# Designing a minibinder for a Clostridium celatum tetratricopeptide repeat protein

Target sequence: MLKSGDYYADVVANYTKAEEYYNLAKPFVSKTDEIYYKLAMLDVHQEKFEDAIVDLEEAINVNSENENYYRALGTIYFNENDNEKALEFIRKAFMVNENDVLTLNNAACYYMIVEEDVWRAYANIESAYDDMPKELDEKTKATIIDNYNKIKKVYDVVANDSGAVITVPTLELVY

Starting binder: MSDKSEEEIEAEIDKEINKTLELLAKLIEYTDPEDKYDPSGKAIRRLKKKLKKLREIKKKRKK

Predicted structure:
């Protein structure tokens, strides 16, 4: 049932069928927070962000110690222009797992875009870049590398000229 | 090229120490050390460790 849900979500892109199989699997799994997370990611893919938030809150209600759920909420709220909630959940994801390079990437993006804080942005993106696990999927790795290069370019300018005008680059938070 | 290589290596180490110090000073200015939710707190710890490592490398190269 889970494998069928994953197949329809990831291969076929039939989100209605994927949702059906995930709901069928729910009574047979002990980690129901993971099912709610999969449902939330289907909603994110379809831009149903209110439904995604509800599913992520259910995942947290079952398991409050998985940084993925807080990180996803942070990214949803950031993309919805709710910077206060975005930061709240980025900070919560960090508290749960300070070694999550995806959270460090998102923190760096937040500092650069919202606060124009080049120093915090560079320090956090450097940590994410240097500590990327070998098993990280190639798309996410490429995103972090791209953010790193853009933030480093701004950092190099500001570090050599304290009066430089900052142009905020286009950066991507990850789920 | 060993003599120039040694001098160039030492200059690169000094430059990296100075960059690390500047970044560290900027982060400390805006970071509450009691805030465990702040990702910048981890960045500060990483920079302090990096600085210590760089200074040990420099010390070992002096005779």
């Amino acid at each position: 049932m889970l494998k069928s849900g994953d197949y329809y979500a990831d291969v076929v892109a039939n989100y209605t069928k994927a949702e059906e199989y995930y709901n069928l699997a729910k009574p047979f799994v002990s980690k129901t927070d993971e099912i709610y997370y999969k449902l939330a990611m289907l909603d994110v893919h379809q831009e149903k962000f209110e439904d995604a938030i509800v599913d992520l809150e259910e995942a947290i209600n079952v398991n409050s110690e998985n940084e993925n759920y807080y990180r996803a909420l942070g990214t949803i709220y950031f993309n919805e222009n709710d910077n206060e909630k975005a930061l709240e959940f980025i900070r919560k994801a960090f508290m749960v797992n300070e070694n999550d390079v995806l959270t460090l990437n998102n923190a760096a993006c937040y500092y650069m875009i919202v606060e124009e804080d080049v120093w915090r942005a560079y320090a956090n993106i450097e940590s994410a870049y240097d500590d990327m696990p070998k098993e990280l999927d190639e798309k996410t790795k490429a995103t972090i590398i791209d953010n790193y290069n853009k933030i480093k370019k701004v950092y190099d300018v500001v570090a050599n000229d304290s009066g430089a005008v900052i142009t905020v680059p286009t950066l991507e938070l990850v789920y | 090229m060993s003599d120039k290589s040694e001098e160039e290596i030492e200059a690169e180490i000094d430059k990296e120490i100075n960059k690390t110090l500047e970044l560290l000073a900027k982060l400390i200015e805006y970071t509450d050390p009691e805030d465990k939710y702040d990702p910048s707190g981890k960045a500060i710890r990483r920079l302090k460790k990096k600085l210590k490592k760089l200074r040990e490398i420099k010390k070992k190269r002096k005779k």

All structures and binding outcomes here are computer predictions, not measurements.

## Round 1: K19R + Y30D

In the binder's first helix, K19 grazes target Y155, and the backbone of Y30 hydrogen-bonds to target R120. What does K19R + Y30D do?

Result: The calculation favors the pair, which becomes the current lead. R19 packs against target Y155 and A159, forms a salt bridge with D156 and hydrogen-bonds to N160. Binder D30 sits near the like-charged target D117. Arginine's broad, hydrogen-bonding tip is the likelier source of the gain, though neither replacement is tested alone.

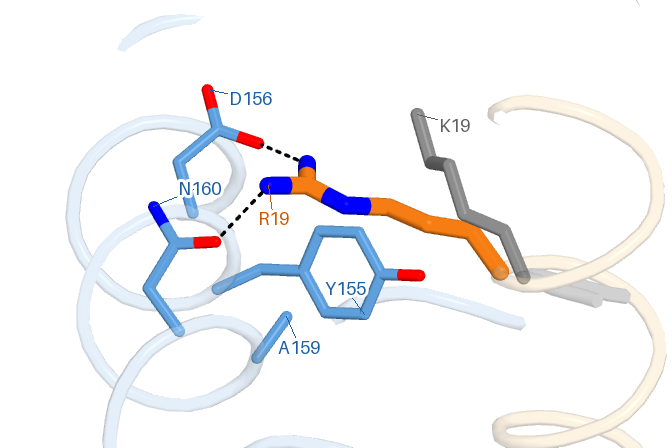
K19R with target Y155, D156, A159 and N160; close-ups show old side chains in gray, new ones in orange and target residues in blue. Only one of the repeated predictions is pictured each time, with dashes for its possible hydrogen bonds; some don't hold up in repeat predictions, and the text doesn't count them.

## Round 2: E22Y + D35S

Binder E22, in the first helix, rests on target W119, while loop residue D35 forms a salt bridge with target R91. How does E22Y + D35S fare?

Result: It is strongly disfavored by the calculation. Y22 reaches target W119 and A159, but binder R19 loses contacts with Y155, A159 and N160, and S35 gives up the salt bridge. The bulky ring may be displacing R19.

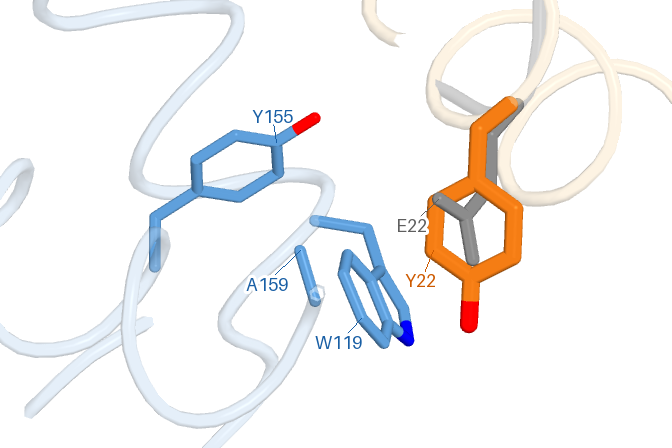
E22Y with target W119, Y155 and A159.

## Round 3: L27K + R46K

Binder L27 lies against target W119, R120 and A123. In the second helix, R46 contacts target S127 and pairs with E126 and D130. Can lysine serve at both sites?

Result: The calculation heavily disfavors this. K27 loses target R120, K46 trades two acidic partners for D131, and binder R19 loses its polar bonds. Putting a charge on the largely nonpolar W119–A123 patch is probably part of the cost.

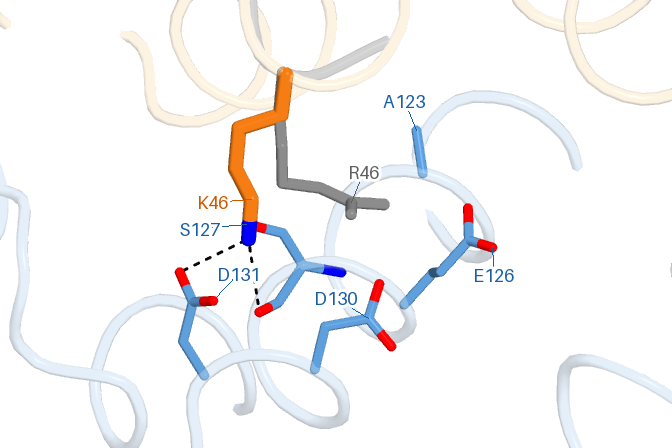
R46K with target E126, S127, D130 and D131.

## Round 4: R19K + R45W

Binder R19 engages target Y155, D156, A159 and N160, and second-helix R45 forms a salt bridge with target E98. What follows from R19K + R45W?

Result: The variant is disfavored. K19 keeps only target Y155, and W45 finds no stable partner. Each replacement removes a salt bridge, so either could be responsible.

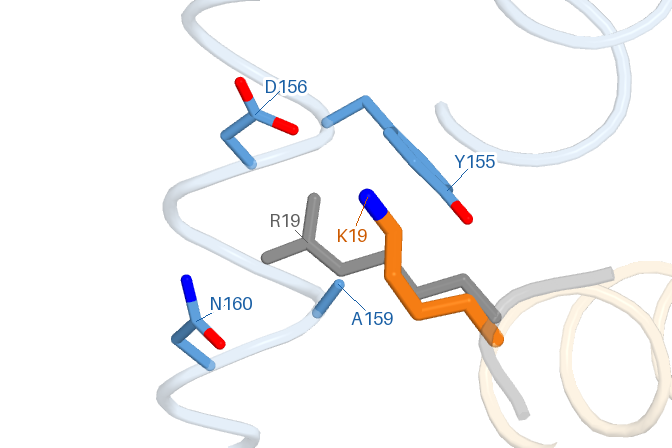
R19K with target Y155, D156, A159 and N160.

## Round 5: K42R + R46Y

In the binder's second helix, K42 lies along target F94, E98 and L104, hydrogen-bonding to N99 and the E98 backbone. Binder R46 pairs with target E126 and D130. What about K42R + R46Y?

Result: Favored by the calculation, this pair joins K19R + Y30D in the current lead. R42 keeps lysine's contacts and adds a hydrogen bond to target S127 and a salt bridge with D131. Y46 lies across target E126, S127 and D130, hydrogen-bonding to D130. These additions apparently outweigh the lost salt bridges.

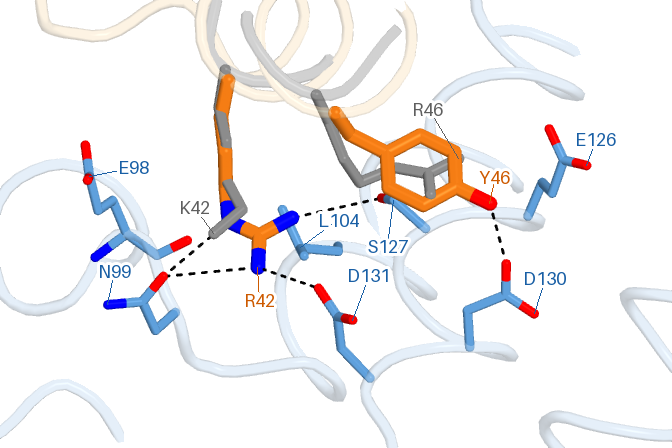
K42R + R46Y with target E98, N99, L104, E126, S127, D130 and D131.

## Round 6: E22Q + L24I

Binder E22 leans on target W119, while nearby L24 has no lasting target contact. Does E22Q + L24I matter?

Result: The calculation is essentially indifferent, and the current lead stays. Q22 still meets target W119, and I24 remains off the interface. Position 22 seems not to need its charge.

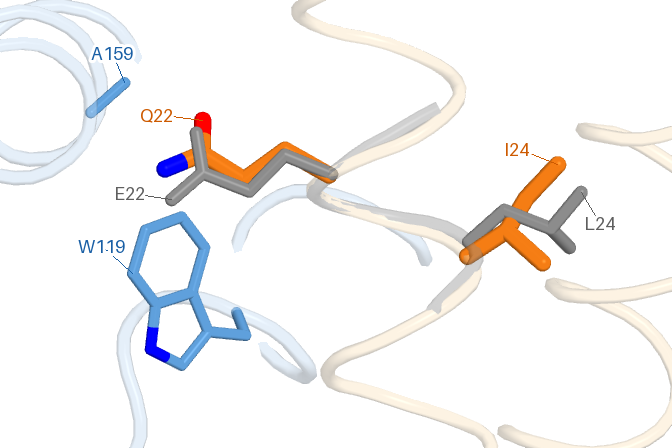
E22Q + L24I with target W119 and A159.

## Round 7: Y46F + L47F

Binder Y46 covers target E126, S127 and D130, bonding to the last, and its neighbor L47 brushes target A123 and E126. How do two phenylalanines compare?

Result: They are sharply disfavored. F46 shifts to target Y122, A123 and E126, while F47 takes up W119, which binder L27 loses. The missing hydroxyl, the added bulk at 47, or both may push the binder out of position.

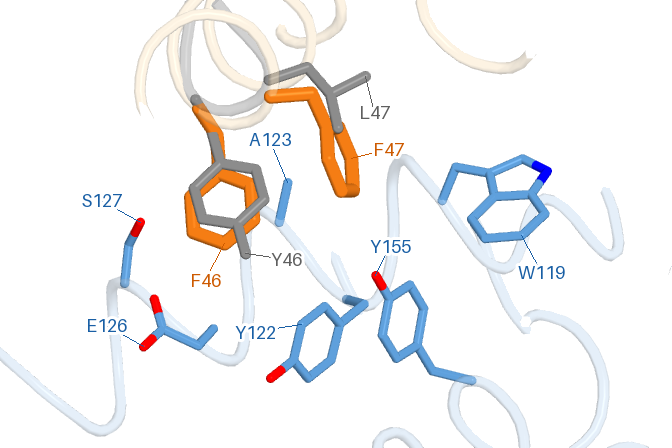
Y46F + L47F with target W119, Y122, A123, E126 and S127, the old binder laid onto the new pose.

## Round 8: N18D + P39I

Binder N18, in the first helix, has no regular target partner. P39, at the start of the second, nestles against target F94 and A107. What comes of N18D + P39I?

Result: The calculation disfavors it. D18 stays off the interface and I39 keeps proline's partners, but binder D38 loses its hydrogen bond to target Y111, and binder A43 leaves target A123. Proline's compact, rigid ring may help seat its neighbors.

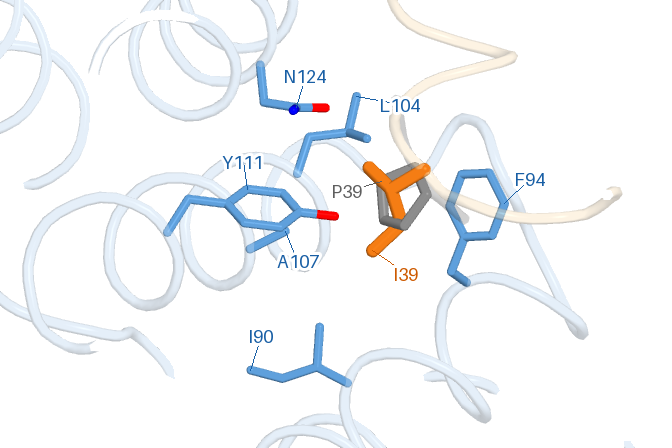
P39I with target F94, L104, A107 and Y111.

## Round 9: E22Q + P39I

Binder E22 touches target W119, and binder P39 touches target F94 and A107. What if E22Q accompanies P39I?

Result: This combination is disfavored too. Q22 adds a hydrogen bond to the target's A159 backbone, yet binder D38 and A43 lose the same contacts as before. Since E22Q looked harmless in round 6, P39I is the probable cause.

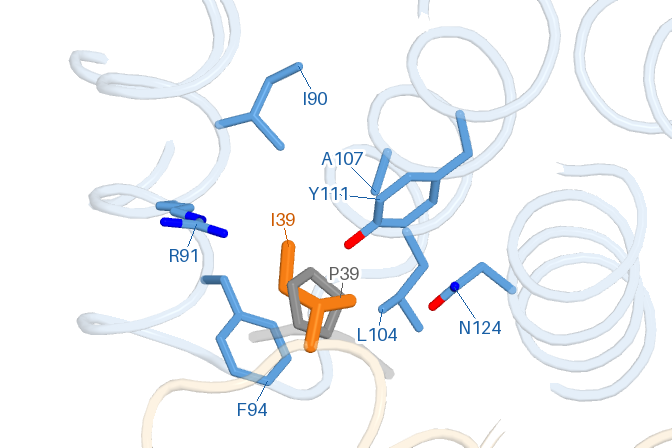
P39I with target R91, F94, A107 and Y111.

## Round 10: E22Q + K53R

Binder E22 sits on target W119, whereas second-helix K53 makes no persistent target contact. Does E22Q + K53R shift the prediction?

Result: It is neither favored nor disfavored, and is not kept. Q22 retains target W119 and bonds to the A159 backbone, while R53 finds no partner. An extra hydrogen bond need not improve predicted binding.

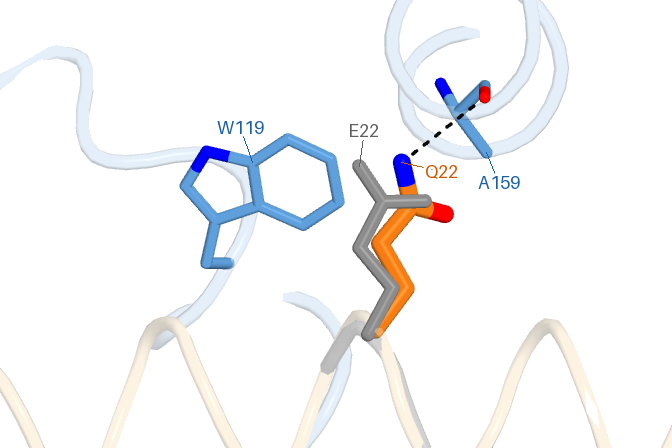
E22Q with target W119 and A159.

## Round 11: A43K + L47R

In the binder's second helix, A43 sits against target A123, and L47 skims target A123 and E126. What happens with long, basic side chains here?

Result: The calculation strongly disfavors them and cannot place the binder reliably, so new contacts are unknown. An alanine-to-alanine contact plausibly leaves no room for lysine, though L47R may contribute.

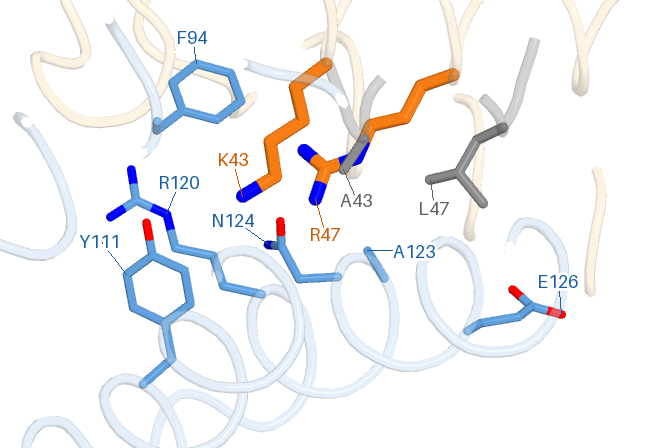
A43K + L47R with target Y111, R120, A123, N124 and E126, the variant laid onto the earlier design's pose.

## Round 12: D35W + S40T

Binder D35 pairs with target R91, and second-helix S40 lightly touches target Y111, R120 and N124. How is D35W + S40T judged?

Result: It comes out disfavored. W35 has no firm target contact, although binder E34 and D38 take over pairing with R91. T40 engages target R120 and N124, but binder L27, D30 and Y37 each lose a contact. The rearrangement seems to cost more than it gains.

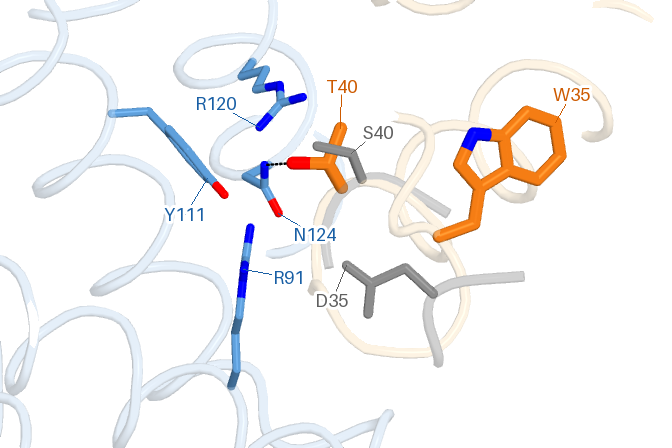
D35W + S40T with target R91, Y111, R120 and N124.

## Round 13: E22A + P39I

Binder E22 contacts target W119, and binder P39 fits against target F94 and A107. What is the effect of E22A + P39I?

Result: The calculation disfavors this by a wide margin. A22 no longer reaches target W119, binder R19 loses A159 and N160, and the bond from binder D38 to Y111 disappears again. The drop exceeds that with E22Q + P39I, suggesting position 22 needs more length than alanine offers.

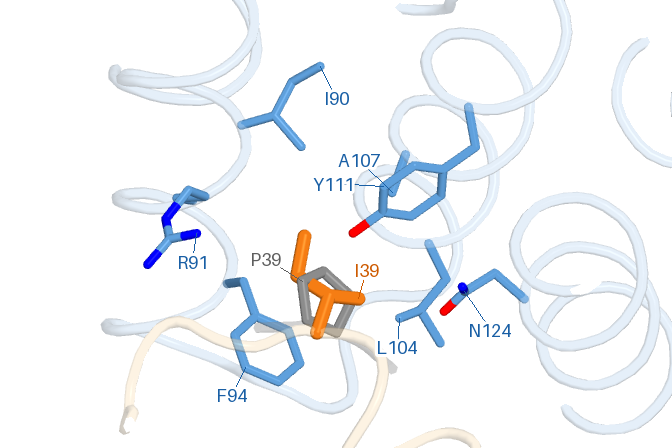
P39I with target F94, A107, Y111 and N124.

## Round 14: D38N + Y46Q

Binder loop residue D38 hydrogen-bonds to target Y111, and binder Y46 spans target E126, S127 and D130. Where does D38N + Y46Q land?

Result: It is disfavored by the calculation. N38 preserves the bond, but Q46 only grazes target S127, and binder R42 loses its hydrogen bond there. Losing tyrosine's broad face is the likelier explanation.

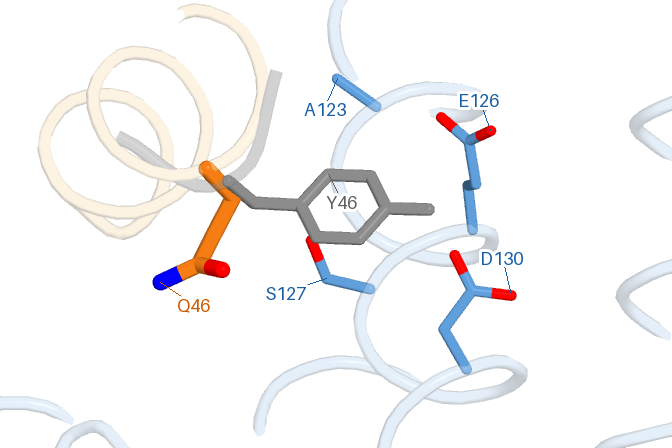
Y46Q with target E126, S127 and D130.

## Round 15: Y37D + Y46E

Binder loop residue Y37 rests on target R91 and M95, while binder Y46 lies over target E126, S127 and D130. What if both become acidic?

Result: The variant is heavily disfavored. D37 keeps both partners, but E46 loses steady contact, and binder R19 loses target Y155, A159 and N160. Glutamate is probably repelled by the target's E126 and D130.

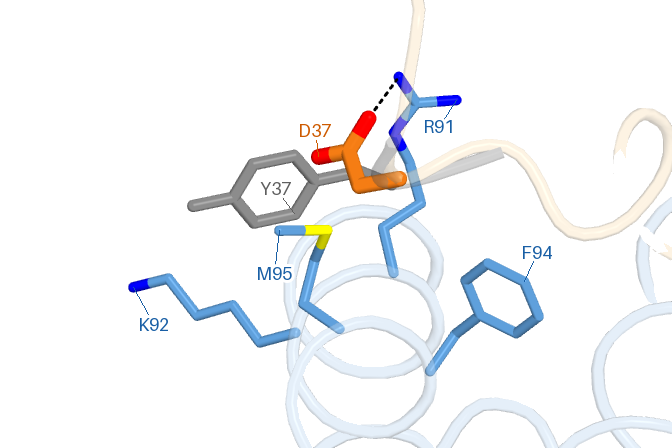
Y37D with target R91, K92, F94 and M95.

## Round 16: T31D + Y37V

In the binder's loop, T31 just reaches target R120, and Y37 meets target R91 and M95. How does T31D + Y37V perform?

Result: The calculation strongly disfavors it. D31 has no settled partner, V37 keeps both contacts, and binder R19 and L27 lose target A159 and R120, respectively. Valine may cover less surface, but the contacts hardly explain so large a drop.

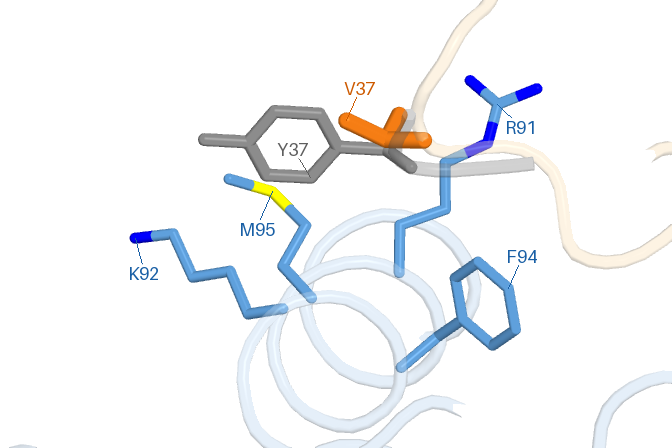
Y37V with target R91, K92, F94 and M95.

## Round 17: Y37F + R42K

Binder Y37 lies on target R91 and M95. Binder R42 runs along target F94, E98 and L104, also bonding to N99, S127 and D131. What does Y37F + R42K change?

Result: The calculation sees little difference, so the current lead stands. F37 keeps both partners, suggesting the hydroxyl is dispensable. K42 retains the packing and the bond to target N99 but loses the other polar links. This hints that R46Y mattered more in round 5, unless F37 is compensating.

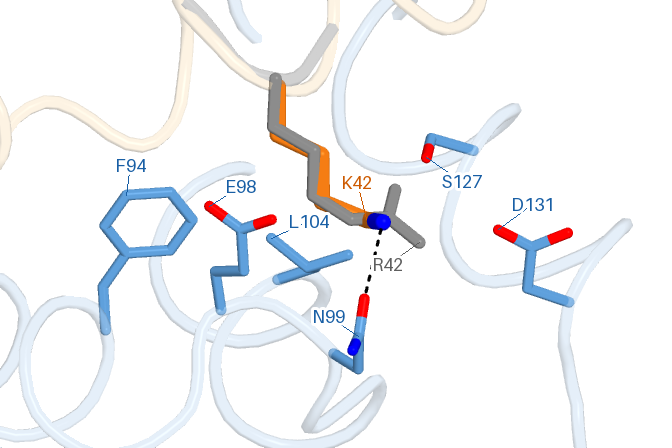
R42K with target F94, E98, N99, L104, S127 and D131.

## Round 18: Y37R + P39R

Binder Y37 contacts target R91 and M95, and binder P39 tucks against target F94 and A107. How do two arginines fare?

Result: They are sharply disfavored, and no dependable binding arrangement emerges. R37 may be repelled by target R91 and K92, while R39 would bring bulk and charge into a nonpolar site.

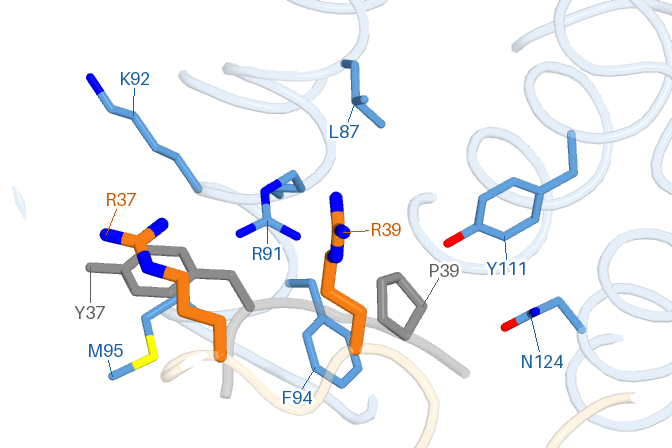
Y37R + P39R with target R91, K92, F94, M95 and Y111, the variant laid onto the earlier design's pose.

## Round 19: S40W + R42H

Binder S40 brushes target Y111, R120 and N124, while binder R42 stretches from target F94 to D131. What results from S40W + R42H?

Result: The calculation strongly disfavors the pair and leaves the binder's placement uncertain. Tryptophan may be too large for position 40, and histidine lacks the reach of arginine or lysine. Their effects cannot be separated.

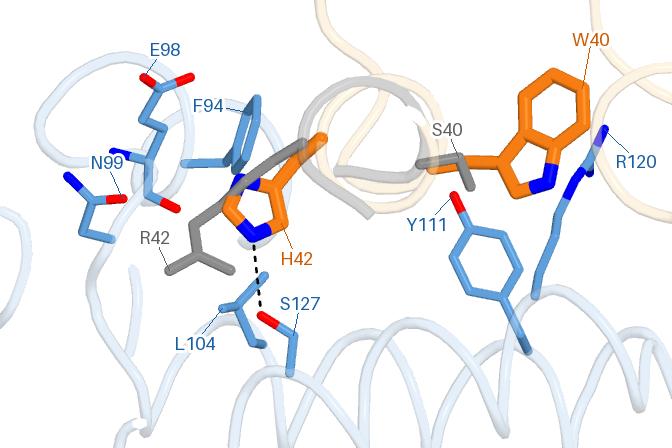
S40W + R42H with target F94, E98, Y111, R120 and S127.

## The resulting design

The best design overall, from round 5, carries K19R + Y30D + K42R + R46Y. The calculation strongly favors it over the start and predicts its interface confidently.

Final binder: MSDKSEEEIEAEIDKEINRTLELLAKLIEDTDPEDKYDPSGRAIRYLKKKLKKLREIKKKRKK

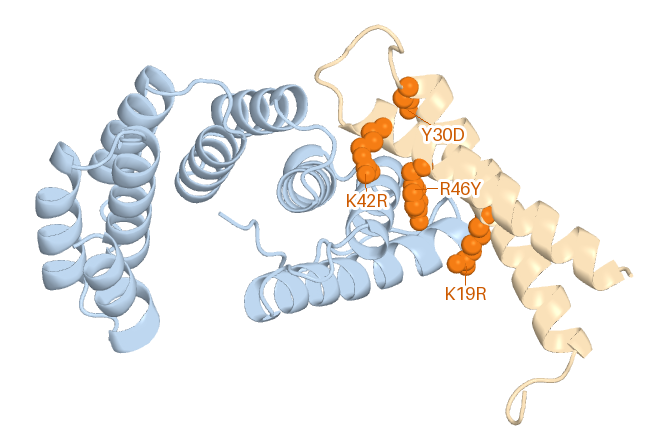
The whole final complex, with the target in pale blue, the binder in pale orange and side chains that differ from the start as orange spheres.

## What does this target want from a binder?

On the binder's first helix, the predictions favor arginine at 19, facing target Y155, D156, A159 and N160. Target W119 is covered by binder L23, K26 and L27, together with glutamate or glutamine at 22.

In the binder's loop, they favor an acid at 35 for target R91, an aromatic ring at 37 over R91 and M95, and a hydrogen bond from 38 to Y111.

On the second helix, they favor proline at 39 against target F94 and A107, small residues at 40 and 43, and arginine or lysine at 42. Binder R45 and K50 pair with target E98 and E126, and tyrosine at 46 offers both a broad face and a hydrogen bond to target D130.

Most replacements come in pairs, so individual blame is tentative. Still, the predictions argue against bulk at binder positions 39, 40, 43 and 47, charge at 27 or 37, acid at 46, and changes that pull R19 from its target partners.